# Side-chain replacements in a minibinder against 6565_t:CDS:1

The target is the eukaryotic protein 6565_t:CDS:1: MASQHVPFDPPAFLSLLIGASLVSFELYLDLFPEYQPPPVAALREFVGPDVCRGITYFVIVVHSLETLYVVKVLRSRGESDWKNILMWVVASLCLGLFGTYKLFKKTEDKTKKVE

The starting design is a 72-residue minibinder: SPRRERLERELDALEKMRLEQPTELVGEIFDARRSGEPPEEARPRLIRAFARIATNEIRLFPVAAELEEADD

Folding the sequences together gives this model.
């Protein structure tokens, strides 16, 4: 079976930076209360530990399901380069489909290819 | 195809809201704390703001799936 390459096309740098930072900070807020300076601990308490935990569950479950779907799509298109798949997976775990939305846009439109 | 173009426009709109909605939530938290608003009064509003983000994420999945199955 001939492989087809689906090169990783990252989201805009600002989207990546903001998304990854927010997800990472939220996980830190929920999962590591023992390592929080007083202003961060106060933020966690203001938002509420149960709310933080609920957001964490949503992020983990939804991003995991979206990542499985992204892998399914990449494999169905014939992608076999594990390094490329890994880059798409990392983007999906950090940002969900917002990190991988370019996968679903037509390549011709994205590259501005003249037809 | 007009259908693919519409779906791609919806995908772009959802992506733009992805940047706006979390910034809005962070701002609401910051404003509530600065004003001294009690957490029990602020939390329902914060939960609703997160629910909008979550809805946006969930809406993205069927749009992406429909684009993947499109024939053009």
């Amino acid at each position: 079976m001939a492989s087809q390459h689906v090169p990783f096309d990252p989201p805009a740098f600002l989207s990546l930076l903001i998304g990854a930072s927010l997800v990472s900070f939220e996980l830190y807020l929920d999962l590591f209360p023992e390592y929080q300076p007083p202003p961060v601990a106060a933020l966690r308490e203001f938002v509420g530990p149960d709310v933080c935990r609920g957001i964490t569950y949503f992020v983990i479950v939804v991003h995991s399901l979206e990542t499985l779907y992204v892998v399914k799509v990449l494999r169905s298109r014939g992608e076999s380069d594990w390094k490329n798949i890994l880059m798409w997976v990392v983007a999906s775990l950090c940002l969900g489909l917002f990190g991988t939305y370019k996968l679903f846009k037509k390549t011709e439109d994205k590259t501005k290819k003249v037809e | 195809s007009p259908r693919r173009e519409r779906l791609e426009r919806e995908l772009d709109a959802l992506e733009k809201m992805r940047l706006e909605q979390p910034t809005e939530l962070v701002g609401e938290i910051f404003d509530a704390r600065r004003s001294g608003e009690p957490p029990e009064e602020a939390r329902p509003r914060l939960i609703r703001a997160f629910a909008r983000i979550a809805t946006n994420e969930i809406r993205l999945f069927p749009v992406a799936a429909e684009l993947e199955e499109a024939d053009d």

Every structure and binding outcome here is a computer prediction, not a measurement.

1. Does p.Ala65Val help, hurt or make no difference? It helps predicted binding, and this mutant becomes the running best. Ala65, in the binder's second helix, only grazes the target's Tyr69, whereas valine rests against it, probably filling a small gap. The binder's Glu8 also gains contact with target Lys105.

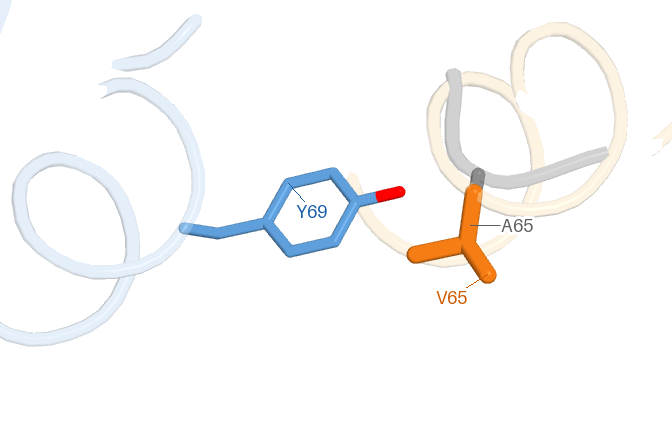
The p.Ala65Val site, with the old side chain in gray, the new one in orange and target Tyr69 in blue. In every panel, a dashed line is a polar contact in that particular model; the text counts only contacts that most of the models share.

2. Where does p.Ile47Arg land relative to the running best? Far below it in predicted binding. Either side chain reaches target Val51 from the second helix, but arginine brings a charge to a greasy contact, which is probably costly. The binder's Arg33 also loses target Leu43.

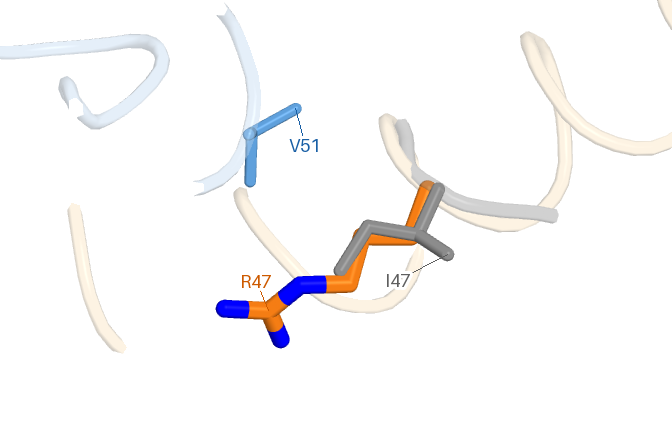
The p.Ile47Arg replacement beside target Val51.

3. What is the binding outcome of p.Asp12Gln, p.Glu15Ile and p.Arg43His together? No meaningful shift is predicted, so none is kept. Binder residue 12 trades its salt bridge with target Lys105 for a hydrogen bond to the Phe104 backbone, and residue 15 moves from target Tyr101 to Phe104. His43 keeps hydrogen bonds to the target backbone at Phe46 and Val47, but not Glu45. The binder shifts position, and gains and losses may cancel.

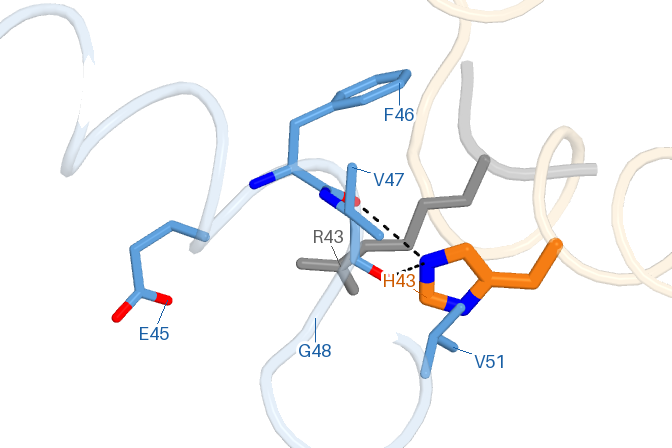
The p.Arg43His replacement with target Glu45, Phe46, Val47 and Val51.

4. Will p.Arg4His let the binder engage the target more strongly? No, far less strongly in the prediction. Arg4, early in the first helix, hydrogen-bonds to the backbone of target Phe104. Histidine finds no lasting contact, probably because it is too short to anchor this end.

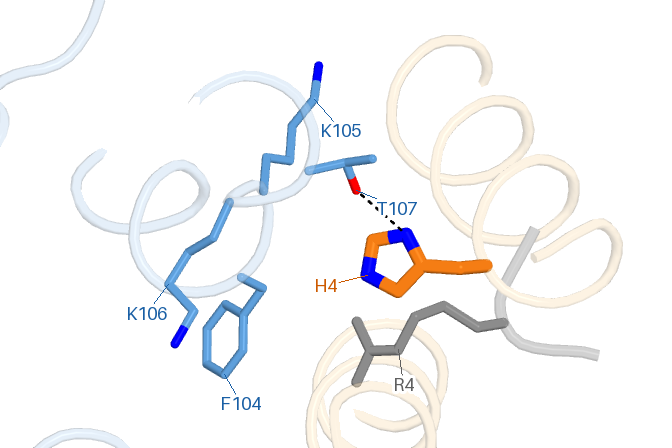
The p.Arg4His replacement near target Phe104, Lys105 and Lys106.

5. Tighter or looser binding after p.Leu60Ala? Neither, really, by prediction, and the leucine stays. Both side chains merely brush target Leu97 from the second helix, so there seems to be little to lose by trimming.

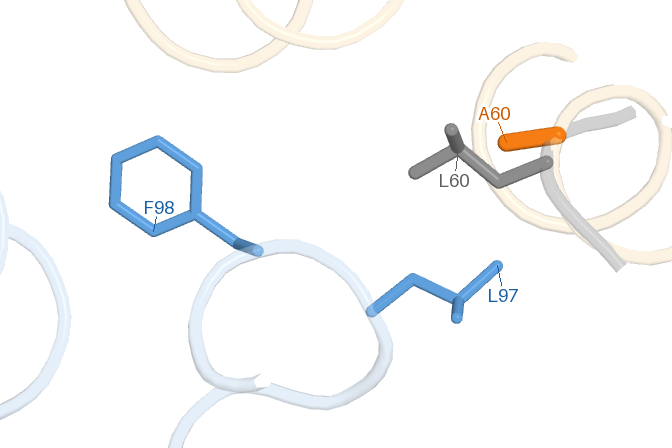
The p.Leu60Ala replacement with target Leu97 and Phe98.

6. Is p.Arg33Ile helpful, harmful or neutral? It is predicted to be neutral and is not kept. Isoleucine at this first-helix site loses target Leu43 but still meets Phe46, suggesting that arginine's charge and reach matter little here.

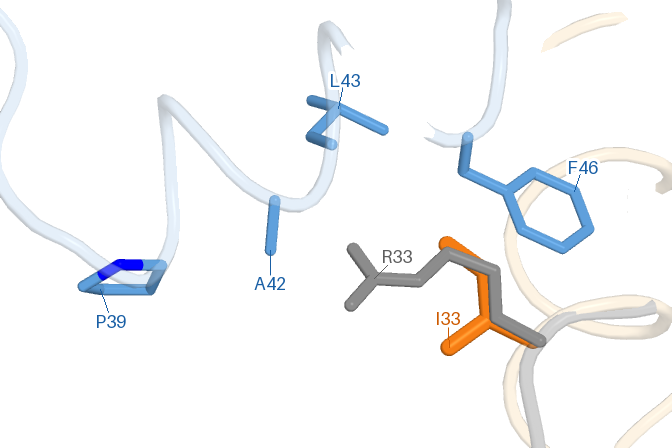
The p.Arg33Ile replacement near target Leu43 and Phe46.

7. Where does the mutant with p.Glu57Asp and p.Val65Thr stand against the running best? Below it in modelled binding. In the second helix, Asp57 loses target Val62 but gains Phe98 and a hydrogen bond to His63, while Thr65 still meets target Tyr69. The shorter acid or the more polar threonine could be responsible.

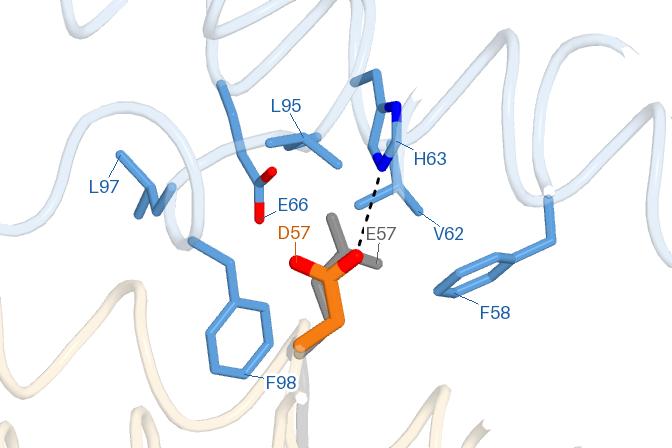
The p.Glu57Asp replacement among target Phe58, Val62, His63, Glu66 and Phe98.

8. What does p.Ala54Gly do to binding? A large reduction is predicted. Ala54 sets its methyl group against target Phe58, which glycine hardly reaches. The binder shifts, and its Asp12 loses the salt bridge to target Lys105. Glycine probably leaves a hole and may also loosen the second helix.

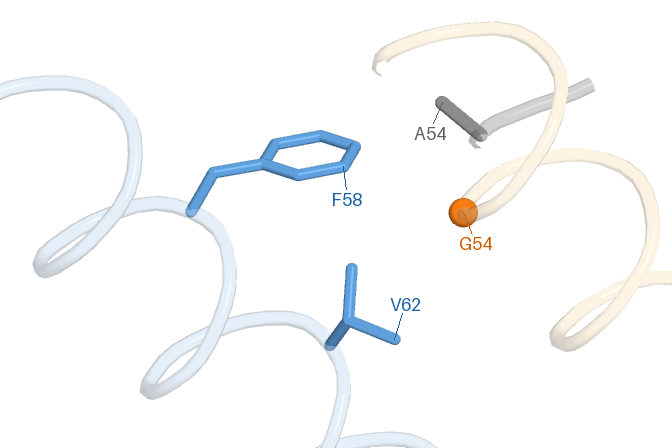
The p.Ala54Gly replacement beside target Phe58 and Val62.

9. Will p.Leu19Arg, p.Ala32Val and p.Glu37Gly strengthen the binder's hold? No, predicted binding is far weaker, with no reliable placement on the target. Beforehand, Leu19 meets target Ser15 and Ile18, Ala32 meets target Phe46, and the binder's loop residue Glu37 skims that ring. A charge beside Ile18 or crowding at Phe46 might be the trouble, but neither is tested alone.

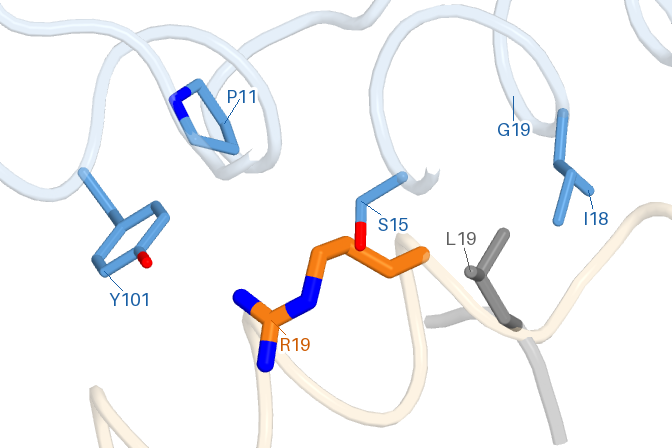
The p.Leu19Arg replacement, overlaid on the earlier design's pose, near target Ser15 and Ile18.

10. Is binding tighter or looser after p.Arg18Trp and p.Pro22Met? Tighter, the prediction says, and both join the running best. Trp18 gives up arginine's contacts with target Pro11 and Ser15, keeps Phe98 and adds Gly19 and Val23. Met22 settles against target Leu22, which proline scarcely reaches. Added nonpolar contact plausibly helps, as may removing a proline from the first helix, though the credit cannot be divided.

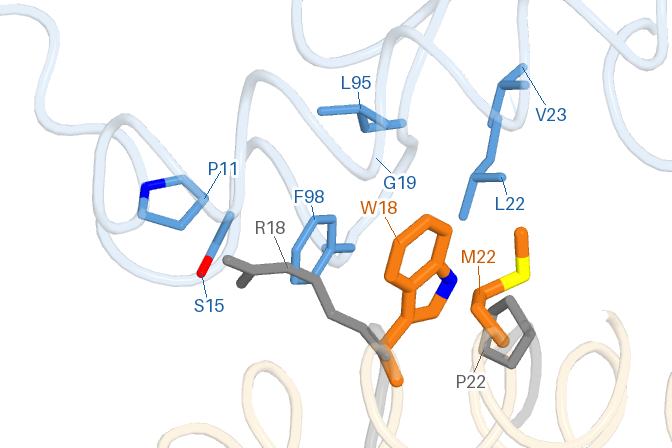
The p.Arg18Trp and p.Pro22Met replacements with target Ser15, Gly19, Leu22, Val23 and Phe98.

11. Do p.Glu15Lys and p.Glu57Gln help, hurt or leave things level? They hurt predicted binding badly, leaving no trustworthy bound arrangement. In the running best, Glu15 hydrogen-bonds to target Ser15, Tyr101 and the Ala12 backbone, and Glu57 to target His63 and the Leu97 backbone. Disturbing these bonds may outweigh any relief from removing a negative charge near target Glu66.

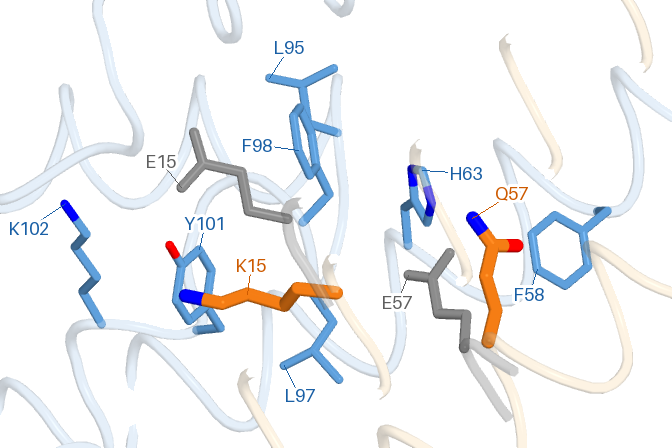
The p.Glu57Gln and p.Glu15Lys replacements, overlaid on the earlier design's pose, with target His63, Leu97 and Tyr101.

12. Where does p.Ala32Gly sit relative to the running best? On par in predicted binding, so alanine stays. This first-helix position largely lets go of target Phe46, but the binder's Ile29 picks up the ring and may compensate.

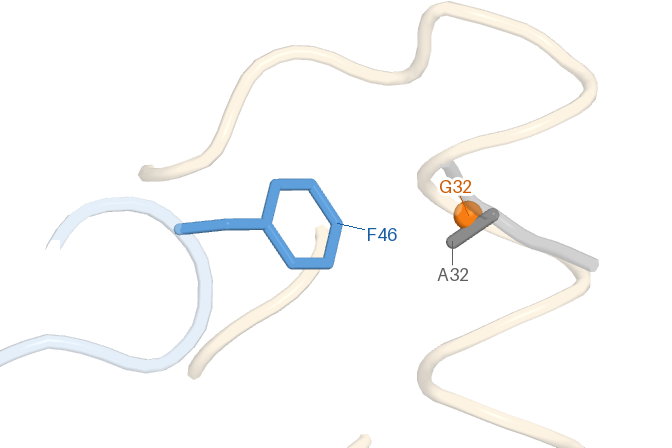
The p.Ala32Gly replacement beside target Phe46.

13. What is the outcome of p.Glu57His with p.Ala64Met? A large drop in computed binding. His57 hydrogen-bonds to target Glu66 and meets Val62, but loses Phe58, His63 and Leu97. Further along the second helix, Met64 keeps target Phe104 and adds Leu97. Losing glutamate's contacts is a plausible cause, though methionine's bulk could also matter.

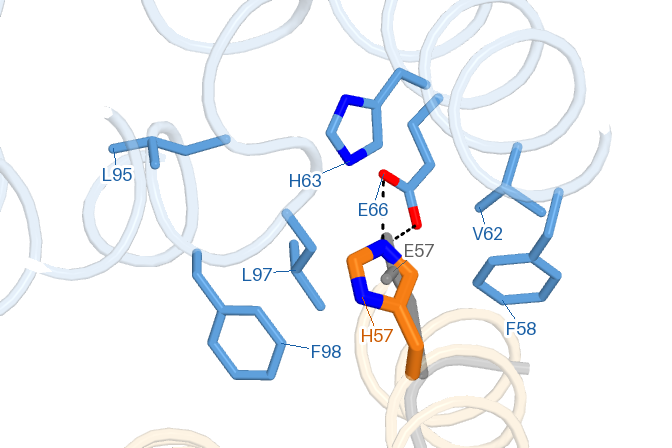
The p.Glu57His replacement among target Phe58, Val62, His63, Glu66 and Leu97.

14. Will p.Glu15His, p.Trp18Met and p.Phe61Ile make the binder engage more strongly? Yes, stronger binding is predicted, and all three are carried forward. His15 retains target Ser15 and Tyr101 as partners and gains a hydrogen bond to the Phe98 backbone. Met18 keeps only target Phe98, and Ile61 keeps target Glu66 and Leu97 while losing Tyr69. The binder's Met22 now also reaches target Ile18 and Phe98, so the set may fit better around Phe98.

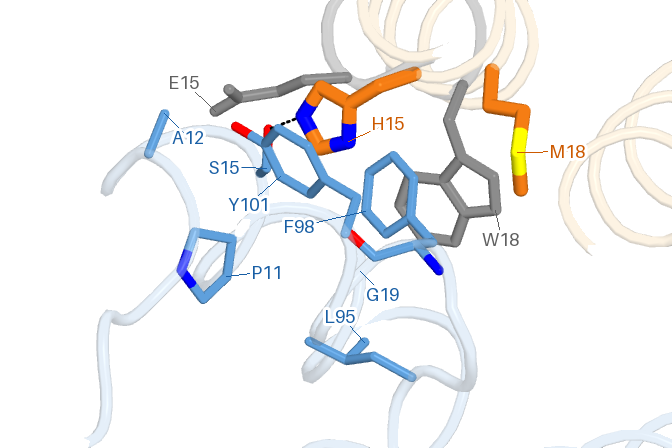
The p.Glu15His and p.Trp18Met replacements with target Ser15, Phe98 and Tyr101.

15. Tighter or looser with p.Leu19Ala, p.Val26Ala and p.Leu60Met? Neither, as modelled, and the running best stands. In the first helix, Ala19 loses target Leu14 and Ile18, and Ala26 almost loses target Leu22. Met60 extends beyond target Leu97 to Phe98 and Tyr101, perhaps making up the difference.

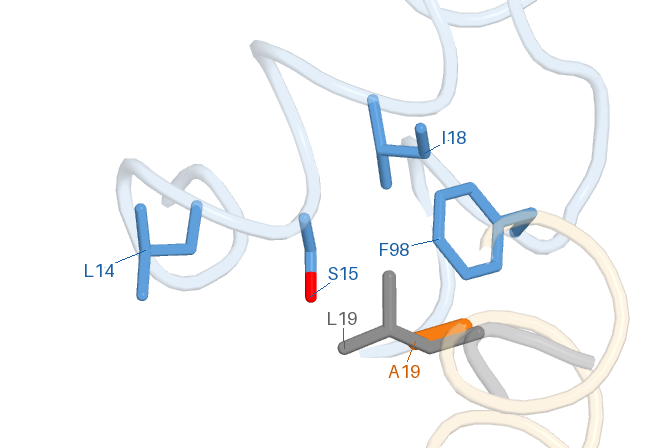
The p.Leu19Ala replacement near target Leu14, Ile18 and Phe98.

16. Are p.Leu11Glu and p.Phe50Tyr helpful, harmful or neutral? Very harmful in the prediction, which cannot place the binder with confidence. Leu11 had lain against target Tyr101 and Lys105, and Phe50 against target Ile55 and Phe58. Both replacements put polar groups into packed sites, where shedding water is probably costly. Either could be to blame.

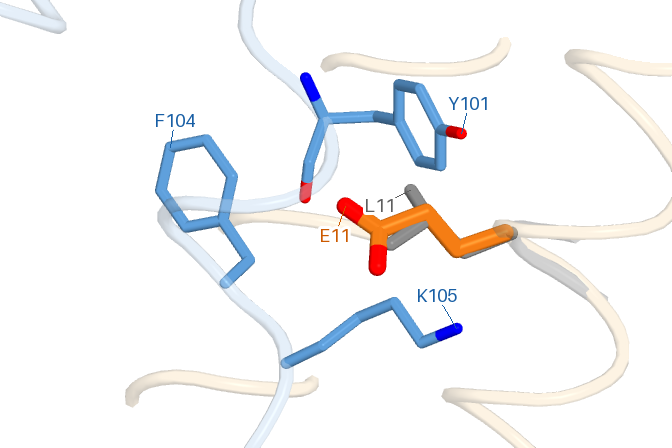
The p.Leu11Glu replacement, overlaid on the earlier design's pose, near target Tyr101, Phe104 and Lys105.

17. Where do p.Asp12Glu and p.Glu68Lys leave the mutant relative to the running best? Level in predicted binding, so neither is kept. Glu12 preserves the salt bridge to target Lys105. Lys68, late in the second helix, keeps target Val73 but loses Phe104 and the salt bridge to Arg77. The contacts do not explain why this costs so little.

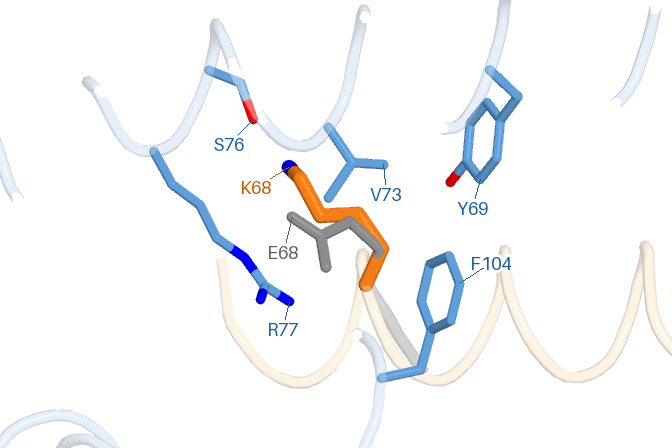
The p.Glu68Lys replacement with target Val73, Arg77 and Phe104.

18. What happens to binding with p.His15Trp, p.Ile58Met and p.Glu68Tyr? A large reduction is predicted. Trp15 adds target Pro11 but loses the hydrogen bond to Ser15, Met58 adds target Val62, and Tyr68 swaps the salt bridge with target Arg77 for a hydrogen bond to Ser76. The binder's Leu19 and Met22 both lose target Ile18, and Met22 also loses target Leu22, so the added bulk may disturb packing elsewhere.

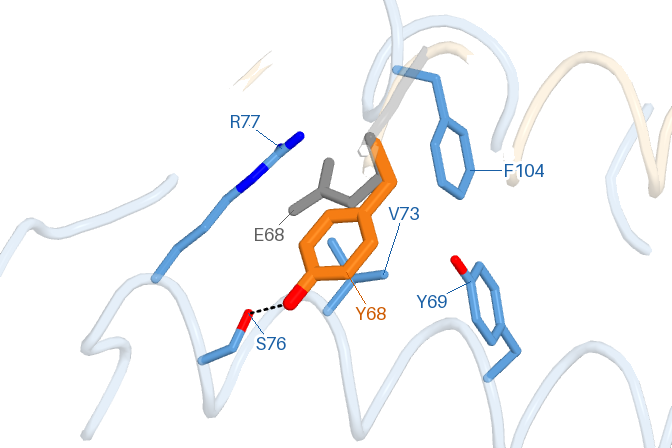
The p.Glu68Tyr replacement with target Val73, Ser76, Arg77 and Phe104.

The best design overall is mutant 14, predicted to bind far better than the start. It carries p.Glu15His, p.Arg18Met, p.Pro22Met, p.Phe61Ile and p.Ala65Val.

Its sequence is: SPRRERLERELDALHKMMLEQMTELVGEIFDARRSGEPPEEARPRLIRAFARIATNEIRLIPVAVELEEADD

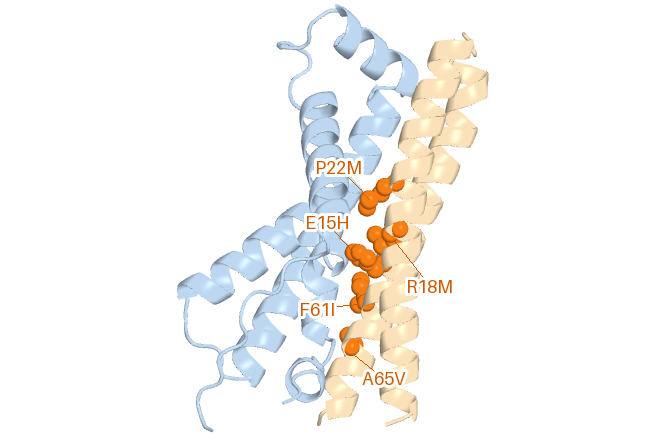
The final complex, with the target in pale blue, the binder in pale orange and side chains that differ from the start as orange spheres.

The predictions favor a largely nonpolar binder face spread over two helices. On the first, Met18, Leu19 and Met22 gather around target Phe98, and Leu11 meets target Tyr101. On the second, Ile47 covers target Val51, while Phe50, Ala54 and Ile58 surround target Phe58. Ile61 meets target Leu97, and Val65, the only gain shown in isolation, meets target Tyr69.

They also favor a few polar anchors: a long Arg4 reaching the target's Phe104 backbone, His15 bonding to target Ser15 and the Phe98 backbone, and Glu57 bonding to target His63. Every mutant that replaces Glu57 fares worse, though each carries a second replacement.

Binder positions 32, 33 and 60 tolerate the single replacements tried. The clearest things to avoid are histidine at 4, arginine at 47 and glycine at 54. Combined replacements also caution against charge at 11 or 19, a hydroxyl at 50, and enlarging several interface side chains at once.